# How an antibody Fv meets an acyl carrier protein

The starting design is an antibody Fv that sits against short helices and a connecting loop near the N-terminus of an acyl carrier protein from Streptomyces achromogenes. All structures and binding outcomes here are predicted, not measured.

Target: MNYDDLAGLLVRMFDIDPVDLSPGTTLQQLDLDSLASVELAVACNEQFNTAVEETSFTPEHRLADIVTLLRPTGPSHQPNPRTGQGTKTDTDKQRQRRGR

Starting design: VH: EVQLVESGGGLVQPGGSLRLSCAASGFTLSEYAIHWVRQAPGKGLEWVGLIKPSRGILIYDPKFQDRATISADNSKNTAYLQMNSLRAEDTAVYYCARNHKKSIKYWGQGTLVTVSS VL: DIQMTQSPSSLSASVGDRVTITCRASRDIHDYLNWYQQKPGKAPKVLIYYTDELEEGVPSRFSGSGSGTDYTLTISSLQPEDFATYYCLQYLSNQFTFGQGTKVEIK

Backbone model:
């Protein structure tokens, strides 16, 4: 799943001018409220076979951030008593490929 | 009522310039993407570029980027297309158009530009 | 740059015929495709946006379909007012490209 897949879903679901869509566009800039953001998360999980928590999207999230949140994480991570911390996600490579 | 009216067409010489106006009424132009599209006689539609003033967005088809300038004057509720270094192939009806939701829906009547010696 | 190949370039048909017009993109355009109708001396009129969504006031005999690179406009039963030129427009990533058009003429 990539940026273009997410942008297409947004155009299908909402009355958005496609001109406004870019990796740097925030949900707030699209005038998507908390209900719309939950609807988007649910639709993403269905369309892209992901499992993001339905309230994970915030108004400050850029569309590039949402693409990153929808990426599969690495191998399953669970807190280990010896380590105490979770796995990291790789969020930066998508933004660099979308540079000017 | 949403209306767009193009003006500024006419006869120009090769190598000359044109400045077309797109006067908007019934809506605030700065809040919408305004597209410029042209059509040579007997030919298909060709996208030139767009401006969306409220978002600071200005995009050109690469074919025109070196000689076209799209702008807007929000106090006149008007968008403009300036083209320089005109050639015979720039002869066309020039349209401006506004989006509605997901589509370019509202179109002006067009203004004819003829580039001829 | 994304190229659009529209076919056929023209066709002749009778009232009542089913008409199919296709556009093929040079790459996946993620359903970012609209269909326009244009009559001589008039500005284009949008029929279908985002592949298959019918614009308000457009008769239901018009429909759109497709995905990926291949998209289709269908007129289920051609009416006298449908003789016109039809264009597709792709708009992926704010790159706007019209197909070259399909002229639908009276047989």
């Amino acid at each position: 799943m990539n940026y273009d897949d997410l942008a297409g879903l947004l155009v299908r679901m909402f009355d958005i001018d496609p001109v406004d869509l870019s990796p740097g566009t925030t949900l707030q800039q699209l005038d998507l409220d908390s209900l719309a953001s939950v609807e988007l998360a649910v639709a993403c999980n269905e369309q892209f076979n992901t499992a993001v928590e339905e309230t994970s999207f915030t108004p400050e999230h850029r569309l590039a951030d949402i693409v990153t949140l929808l990426r599969p994480t690495g191998p399953s991570h669970q807190p280990n008593p010896r380590t105490g911390q979770g796995t990291k996600t790789d969020t930066d490579k998508q933004r660099q490929r979308r540079g000017r | 009522e949403v209306q767009l009216v193009e003006s500024g067409g006419g006869l120009v010489q090769p190598g000359g310039s044109l400045r077309l106006s797109c006067a908007a009424s019934g809506f605030t132009l700065s809040e919408y993407a305004i597209h410029w599209v042209r059509q040579a006689p007997g030919k298909g539609l060709e996208w030139v570029g767009l401006i969306k003033p409220s978002r600071g967005i200005l995009i050109y088809d690469p074919k025109f980027q070196d000689r076209a300038t799209i702008s807007a004057d929000n106090s006149k509720n008007t968008a403009y297309l300036q083209m320089n270094s005109l050639r015979a192939e720039d002869t066309a009806v020039y349209y401006c158009a506004r989006n509605h939701k997901k589509s370019i829906k509202y179109w002006g009547q067009g203004t004819l530009v003829t580039v001829s010696s | 740059d994304i190229q659009m190949t529209q076919s056929p370039s023209s066709l002749s048909a009778s009232v009542g015929d089913r008409v199919t017009i296709t556009c093929r993109a040079s790459r996946d355009i993620h359903d970012y495709l609209n269909w326009y109708q244009q009559k001589p001396g008039k500005a284009p009129k949008v029929l279908i946006y985002y592949t298959d969504e019918l614009e308000e006031g457009v008769p239901s005999r018009f429909s759109g379909s497709g995905s990926g690179t291949d998209y289709t406009l269908t007129i289920s039963s051609l009416q006298p007012e449908d003789f016109a030129t039809y264009y597709c427009l792709q708009y992926l990533s704010n790159q706007f490209t019209f197909g070259q058009g399909t002229k639908v003429e009276i047989k």

Numbering is sequential along each chain, with HC and LC marking the binder's heavy and light chains.

HC Lys52, Arg55 and Lys101 face an acidic stretch of the target formed by Asp15, Asp17 and Asp20, while HC Ala33, Leu50 and Ile57 surround target Val19. The LC loops cover the target helix running through Asp4, Gly8 and Arg12.

## The first helix and the Val19 region

Q: LC His30 rests on target Asp4 and hydrogen-bonds to Asp5. Would arginine in its place compromise the binder's hold?

A: Unlikely; the predicted hold stays about the same, so the starting design remains the running best. Arginine forms salt bridges with both aspartates, but LC Leu92 loses target Asp4, perhaps cancelling the gain.

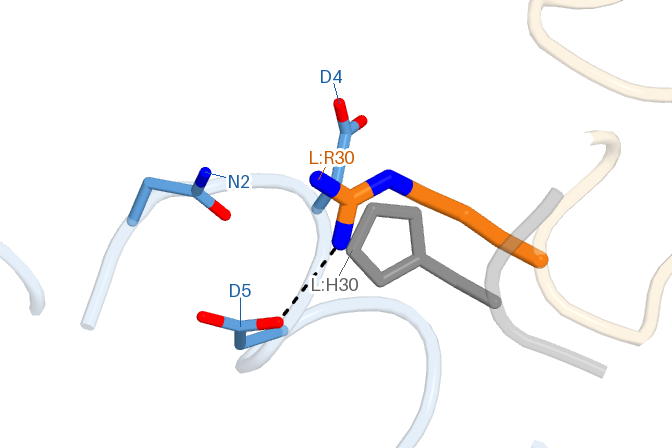
Arginine (orange) in place of LC His30 (gray), with target Asp4 and Asp5 in blue. Dashes in these pictures mark polar contacts in a single prediction; the text goes by what most predictions agree on, which may be fewer bonds.

Q: HC Asn99 hydrogen-bonds to target Asp17. Does a candidate with valine in its place outperform the running best?

A: Yes, it is predicted to, and valine is carried forward. It touches Asp17 without that bond. HC Lys102 gains a hydrogen bond to the target's Phe14 backbone, which may outweigh some lost LC contacts.

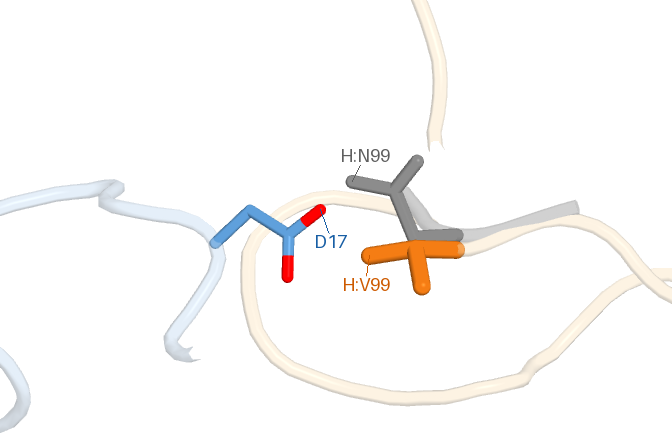
Valine in place of HC Asn99, beside target Asp17.

Q: HC Ile57 touches target Val19, and LC Asp31 pairs with target Arg12. Would leucine in place of Ile57, plus glutamine in place of Asp31, disrupt binding?

A: No, modelled binding looks undisturbed, and neither is adopted. Leucine still meets Val19, while glutamine only grazes Arg12, suggesting that this salt bridge is dispensable.

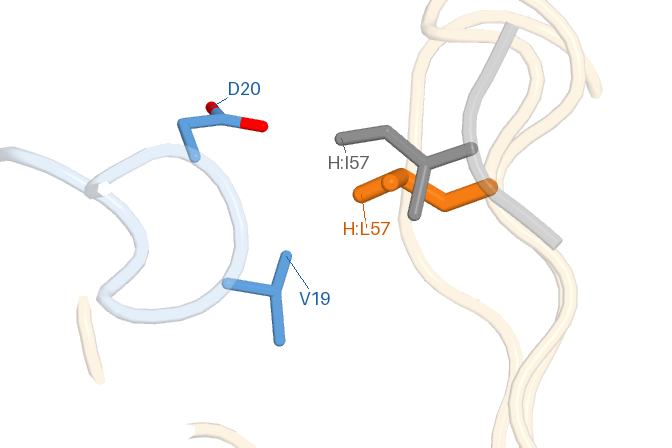
Leucine in place of HC Ile57, near target Val19 and Asp20.

Q: LC His30 leans on target Asp4. With glutamate in its place, which way would binding move?

A: Sharply downward, the prediction says. No reliable pose emerges, but repulsion from target Asp4 and Asp5 is a plausible cause.

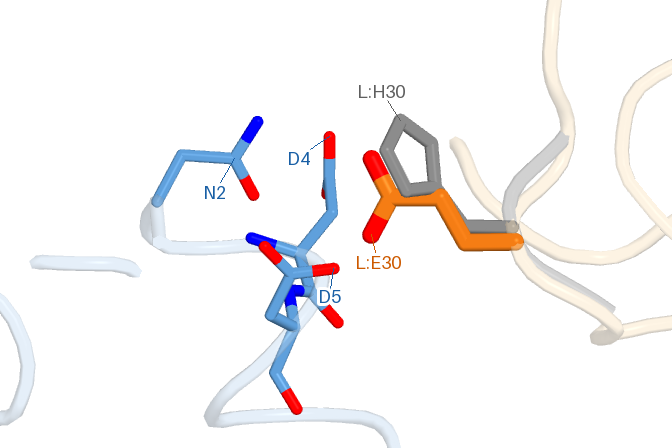
Glutamate in place of LC His30, overlaid on the earlier pose near target Asp4 and Asp5.

Q: LC Asn94 touches target Val19 and hydrogen-bonds to its backbone. Would aspartate in its place compromise the hold?

A: Yes, a severe loss is predicted, with no trustworthy pose. Aspartate lacks asparagine's hydrogen-bond donor and brings negative charge to an acidic surface; either could matter.

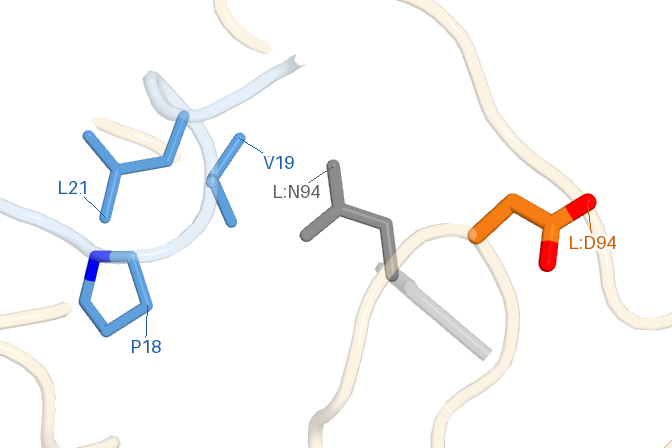
Aspartate in place of LC Asn94, overlaid on the earlier pose near target Pro18 and Val19.

## The central patch and its acidic flanks

Q: HC Val99 touches target Asp17, and LC Tyr32 touches target Ala7. Does glutamine in place of Val99, with phenylalanine in place of Tyr32, outperform the running best?

A: Yes, by a wide predicted margin, and both are carried forward. Glutamine reaches target Val19, phenylalanine covers target Ala7, Gly8 and Val11, and LC Arg27 gains a salt bridge to target Asp4. A nonpolar ring plausibly suits that small hydrophobic patch, but neither mutation can be credited alone.

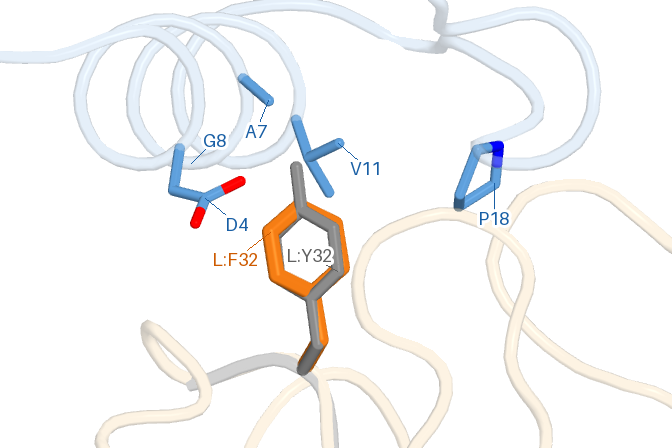
Phenylalanine in place of LC Tyr32, overlaid in the new pose beside target Ala7, Gly8 and Val11.

Q: LC Tyr50 hydrogen-bonds to the target's Gly8 backbone and lies against Val11 and Arg12; LC Leu92 touches target Asp4. Would histidine in place of Tyr50, plus glycine in place of Leu92, disrupt binding?

A: Yes, predicted binding is badly disrupted. The binder sits differently, with histidine bonding to target Asp31 and glycine brushing target Ser34 and Pro59. Shrinking both side chains may remove support for the original pose.

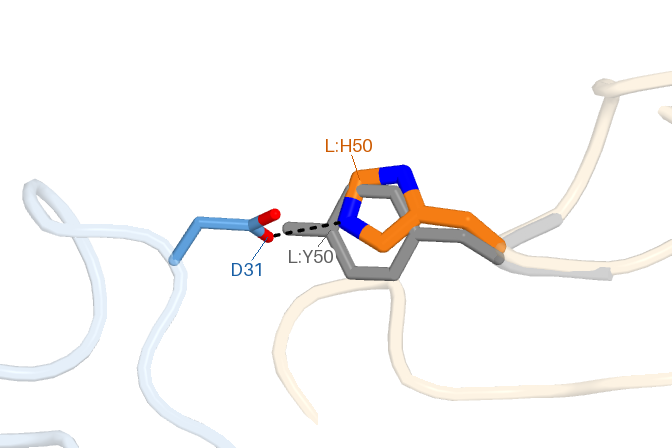
Histidine in place of LC Tyr50, overlaid in the new pose beside target Asp31.

Q: HC Lys52 forms salt bridges with target Asp17 and Asp20; HC Arg55 pairs with Asp20 and touches target Gln29. With arginine in place of Lys52 and phenylalanine in place of Arg55, where would binding go?

A: Downward, in the model. The pose shifts, arginine pairs only with Asp20, and phenylalanine finds no lasting partner. Poorer charge pairing is a likely reason.

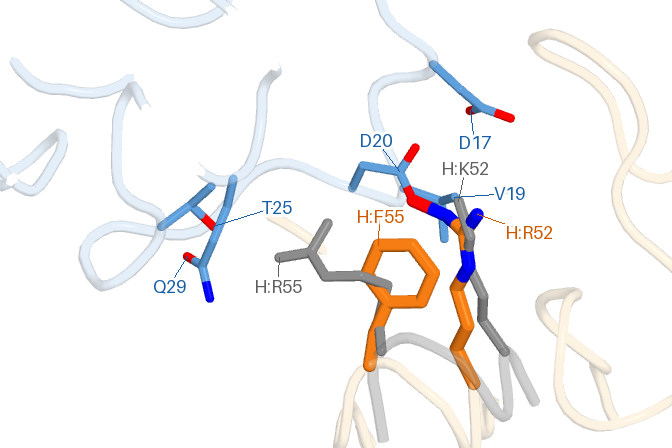
Arginine and phenylalanine in place of HC Lys52 and Arg55, near target Asp17, Asp20 and Gln29.

## The third LC loop

Q: LC Leu92 lies against target Asp4. Would asparagine in its place compromise the hold?

A: Yes, the predicted hold weakens greatly. Asparagine hydrogen-bonds to Asp4, but the pose shifts, LC Arg27 loses its salt bridge, and LC Asp28 approaches target Asp5. Those electrostatic costs probably exceed the gain.

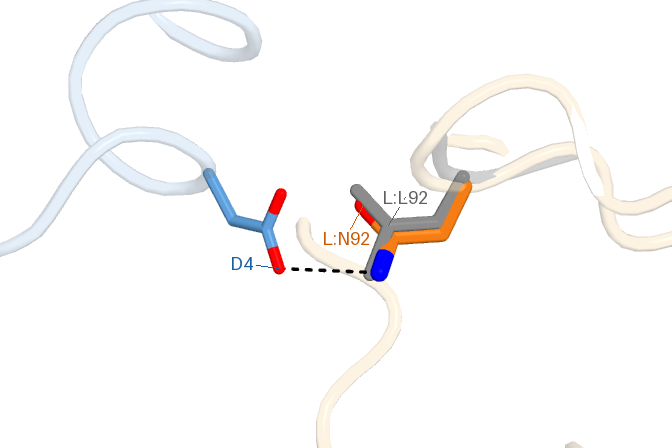
Asparagine in place of LC Leu92, overlaid in the new pose beside target Asp4.

Q: LC Asn94 bonds to the target's Val19 backbone. Does methionine in its place outperform the running best?

A: No, it is predicted to underperform. Methionine meets target Ser34, Leu35 and Val38 in a different pose. As with aspartate, losing the amide may remove an anchor.

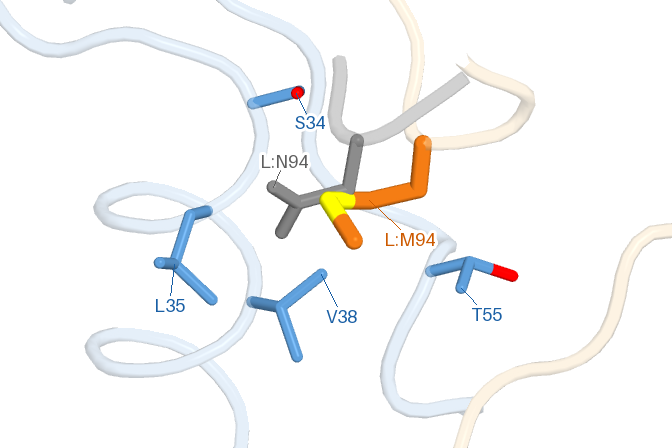
Methionine in place of LC Asn94, overlaid in the new pose near target Ser34, Leu35 and Val38.

Q: Would valine in place of LC Leu92, which touches target Asp4, disrupt binding?

A: Yes, computed binding weakens. Valine still reaches Asp4, but LC Arg27 loses its salt bridge and LC His30 no longer rests on target Asp5. The shorter side chain may support these neighbours less well.

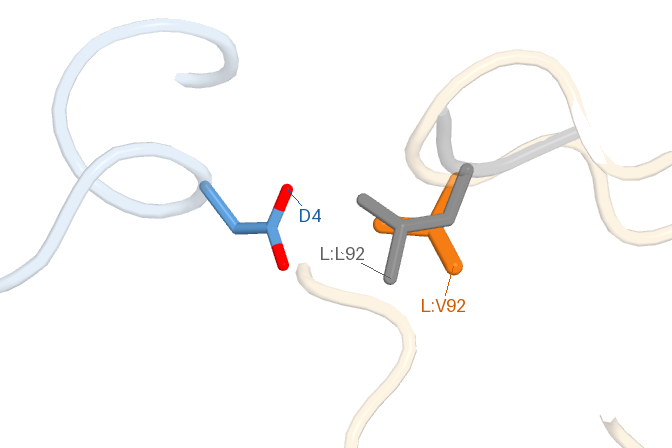
Valine in place of LC Leu92, beside target Asp4.

## Charged and polar contacts across the interface

Q: HC Arg55 pairs with target Asp20; HC Lys102 bonds to the target's Val11 backbone and touches Pro18. With aspartate in place of Arg55 and arginine in place of Lys102, which way would binding move?

A: Far downward, by prediction. The new arginine pairs with target Asp15, but the new aspartate sits near Asp20, the pose shifts, and HC Lys52 loses target Asp17. Repulsion is the likely problem, though the mutations are not tested separately.

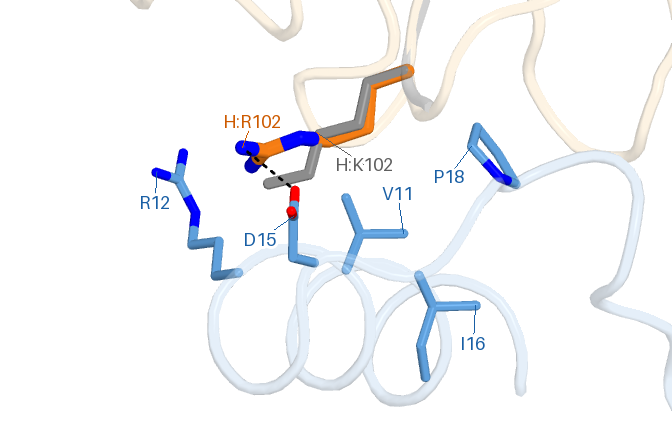
Arginine in place of HC Lys102, overlaid in the new pose near target Val11, Asp15 and Pro18.

Q: LC Asp31 forms a salt bridge with target Arg12. Would glutamate in its place compromise the hold?

A: Unlikely; the modelled hold is about the same, and aspartate stays. Glutamate preserves the bridge, so its extra length seems to matter little.

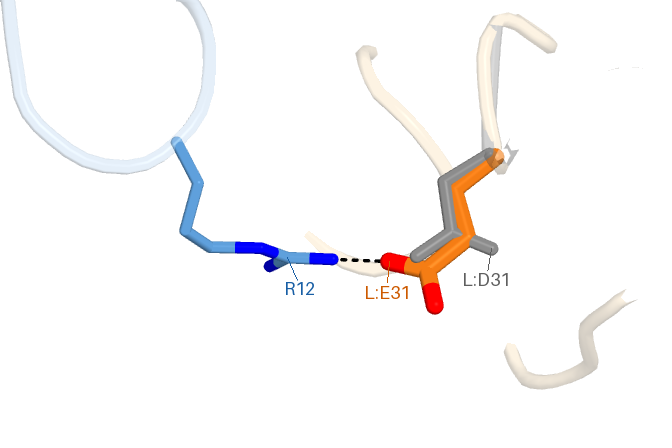
Glutamate in place of LC Asp31, overlaid in the new pose beside target Arg12.

Q: LC His30 now touches target Asp4 and Asp5, hydrogen-bonding to the latter. Does arginine in its place outperform this running best?

A: No, it is predicted to underperform badly. Arginine bonds to target Asn2, touches Asp4 and pairs with Asp5, contacts that do not explain the drop. The same mutation was neutral in the starting design, so context appears to matter.

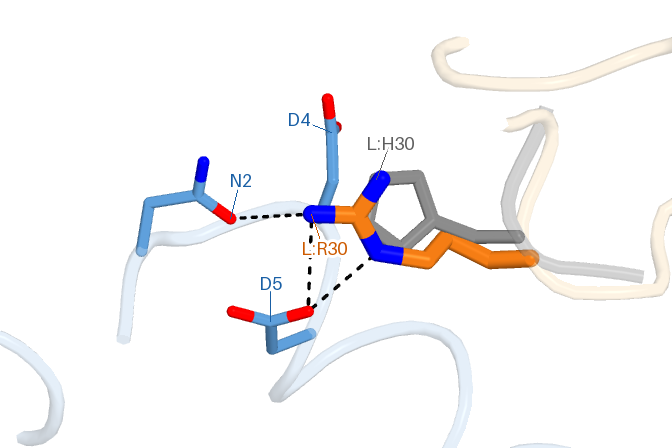
Arginine in place of LC His30, near target Asn2, Asp4 and Asp5.

Q: Would arginine in place of LC Leu92, which rests on target Asp4, disrupt binding?

A: Yes, weaker binding is expected. The new arginine forms a salt bridge with Asp4 while LC Arg27 loses its own, suggesting that the two compete for one partner.

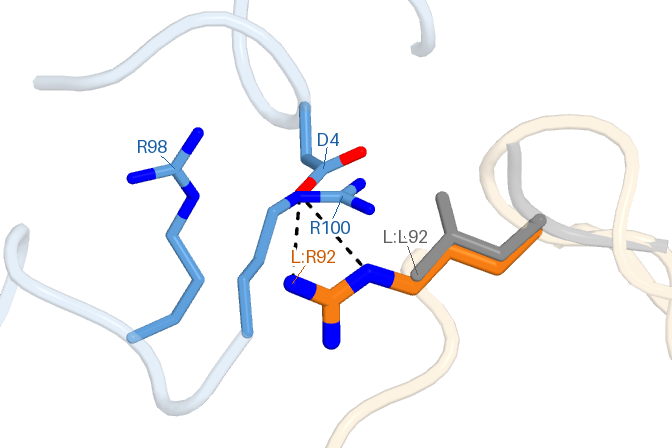
Arginine in place of LC Leu92, with target Asp4, Arg98 and Arg100.

Q: HC Lys52 bridges target Asp17 and Asp20. If tyrosine takes its place, where would binding go?

A: Steeply downward in the prediction, which yields no dependable pose. A bulky, neutral ring presumably cannot replace a positive charge between two carboxylates.

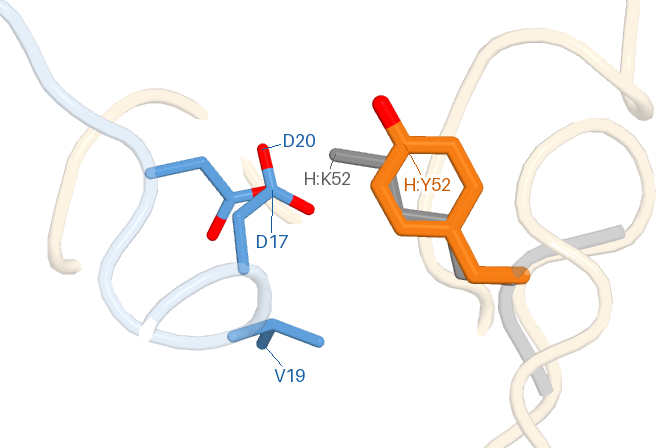
Tyrosine in place of HC Lys52, overlaid on the earlier pose near target Asp17 and Asp20.

Q: HC Lys102 lies along target Val11 and Pro18, bonding to the Val11 backbone. Would tyrosine in its place compromise the hold?

A: Yes, the predicted hold loosens. Tyrosine touches both residues and bonds to target Asp15, but the backbone bond disappears. The pose shifts and LC Tyr50 loses contacts with target Gly8 and Arg12, which may add to the cost.

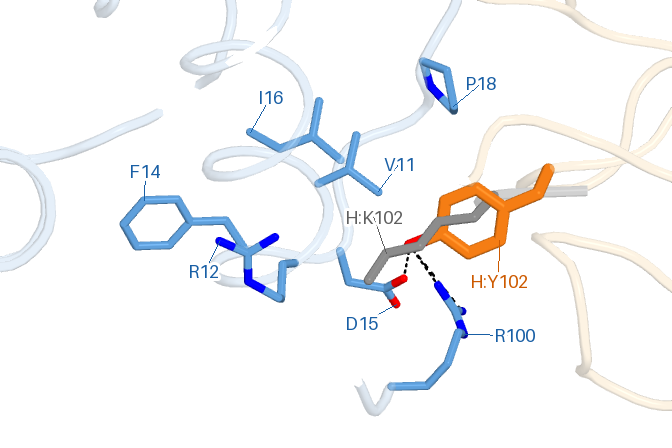
Tyrosine in place of HC Lys102, near target Val11, Asp15 and Pro18.

Q: LC Ser93 hydrogen-bonds to target Asp4. Does asparagine in its place outperform the running best?

A: Yes, it is predicted to bind better and is kept. Asparagine also bonds to Asp4, while HC Arg55 loses some packing against target Asp20. The contacts do not explain the gain.

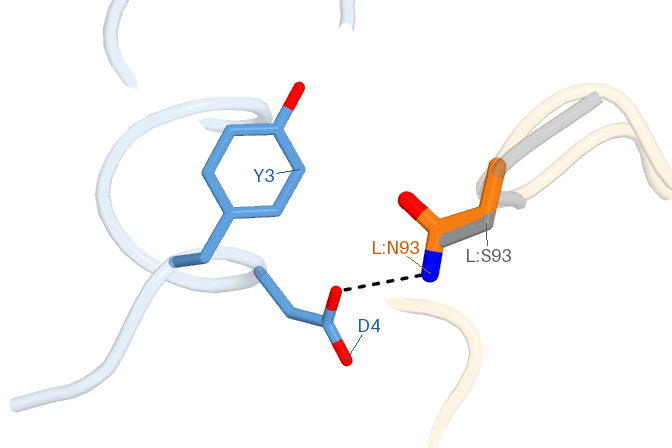
Asparagine in place of LC Ser93, beside target Tyr3 and Asp4.

## The whole interface

The best design carries HC Gln99, LC Phe32 and LC Asn93, and is predicted to bind far better than the start.

Final design: VH: EVQLVESGGGLVQPGGSLRLSCAASGFTLSEYAIHWVRQAPGKGLEWVGLIKPSRGILIYDPKFQDRATISADNSKNTAYLQMNSLRAEDTAVYYCARQHKKSIKYWGQGTLVTVSS VL: DIQMTQSPSSLSASVGDRVTITCRASRDIHDFLNWYQQKPGKAPKVLIYYTDELEEGVPSRFSGSGSGTDYTLTISSLQPEDFATYYCLQYLNNQFTFGQGTKVEIK

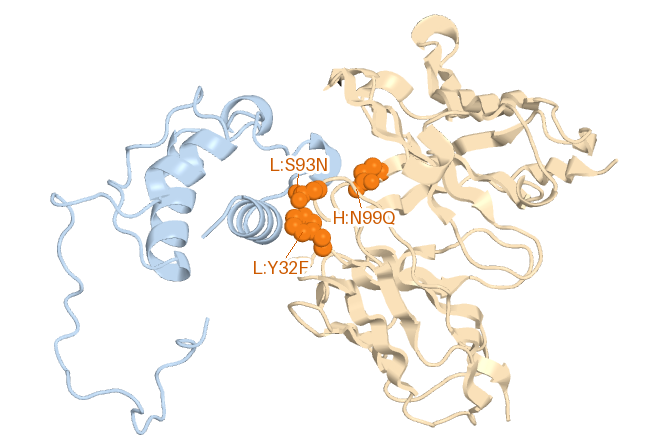
The final complex, with the target pale blue, the binder pale orange and the changed side chains as orange spheres.

The predictions favor positive charges at HC 52 and 55, facing target Asp17 and Asp20, and nonpolar side chains at HC 33, 50 and 57 around target Val19. They favor phenylalanine at LC 32 together with glutamine at HC 99, and they favor keeping the bonds to the target backbone made by HC Lys102, LC Tyr50 and LC Asn94.

Near target Asp4 and Asp5, the preferred set is LC His30, Leu92 and Asn93, with LC Arg27 supplying the salt bridge. LC 31 is more forgiving. The predictions argue against acids at LC 30, LC 94 and probably HC 55, and against tyrosine at HC 52 or 102. Even on this acidic surface, extra arginine at LC 30 or 92 brings no predicted benefit and can do harm.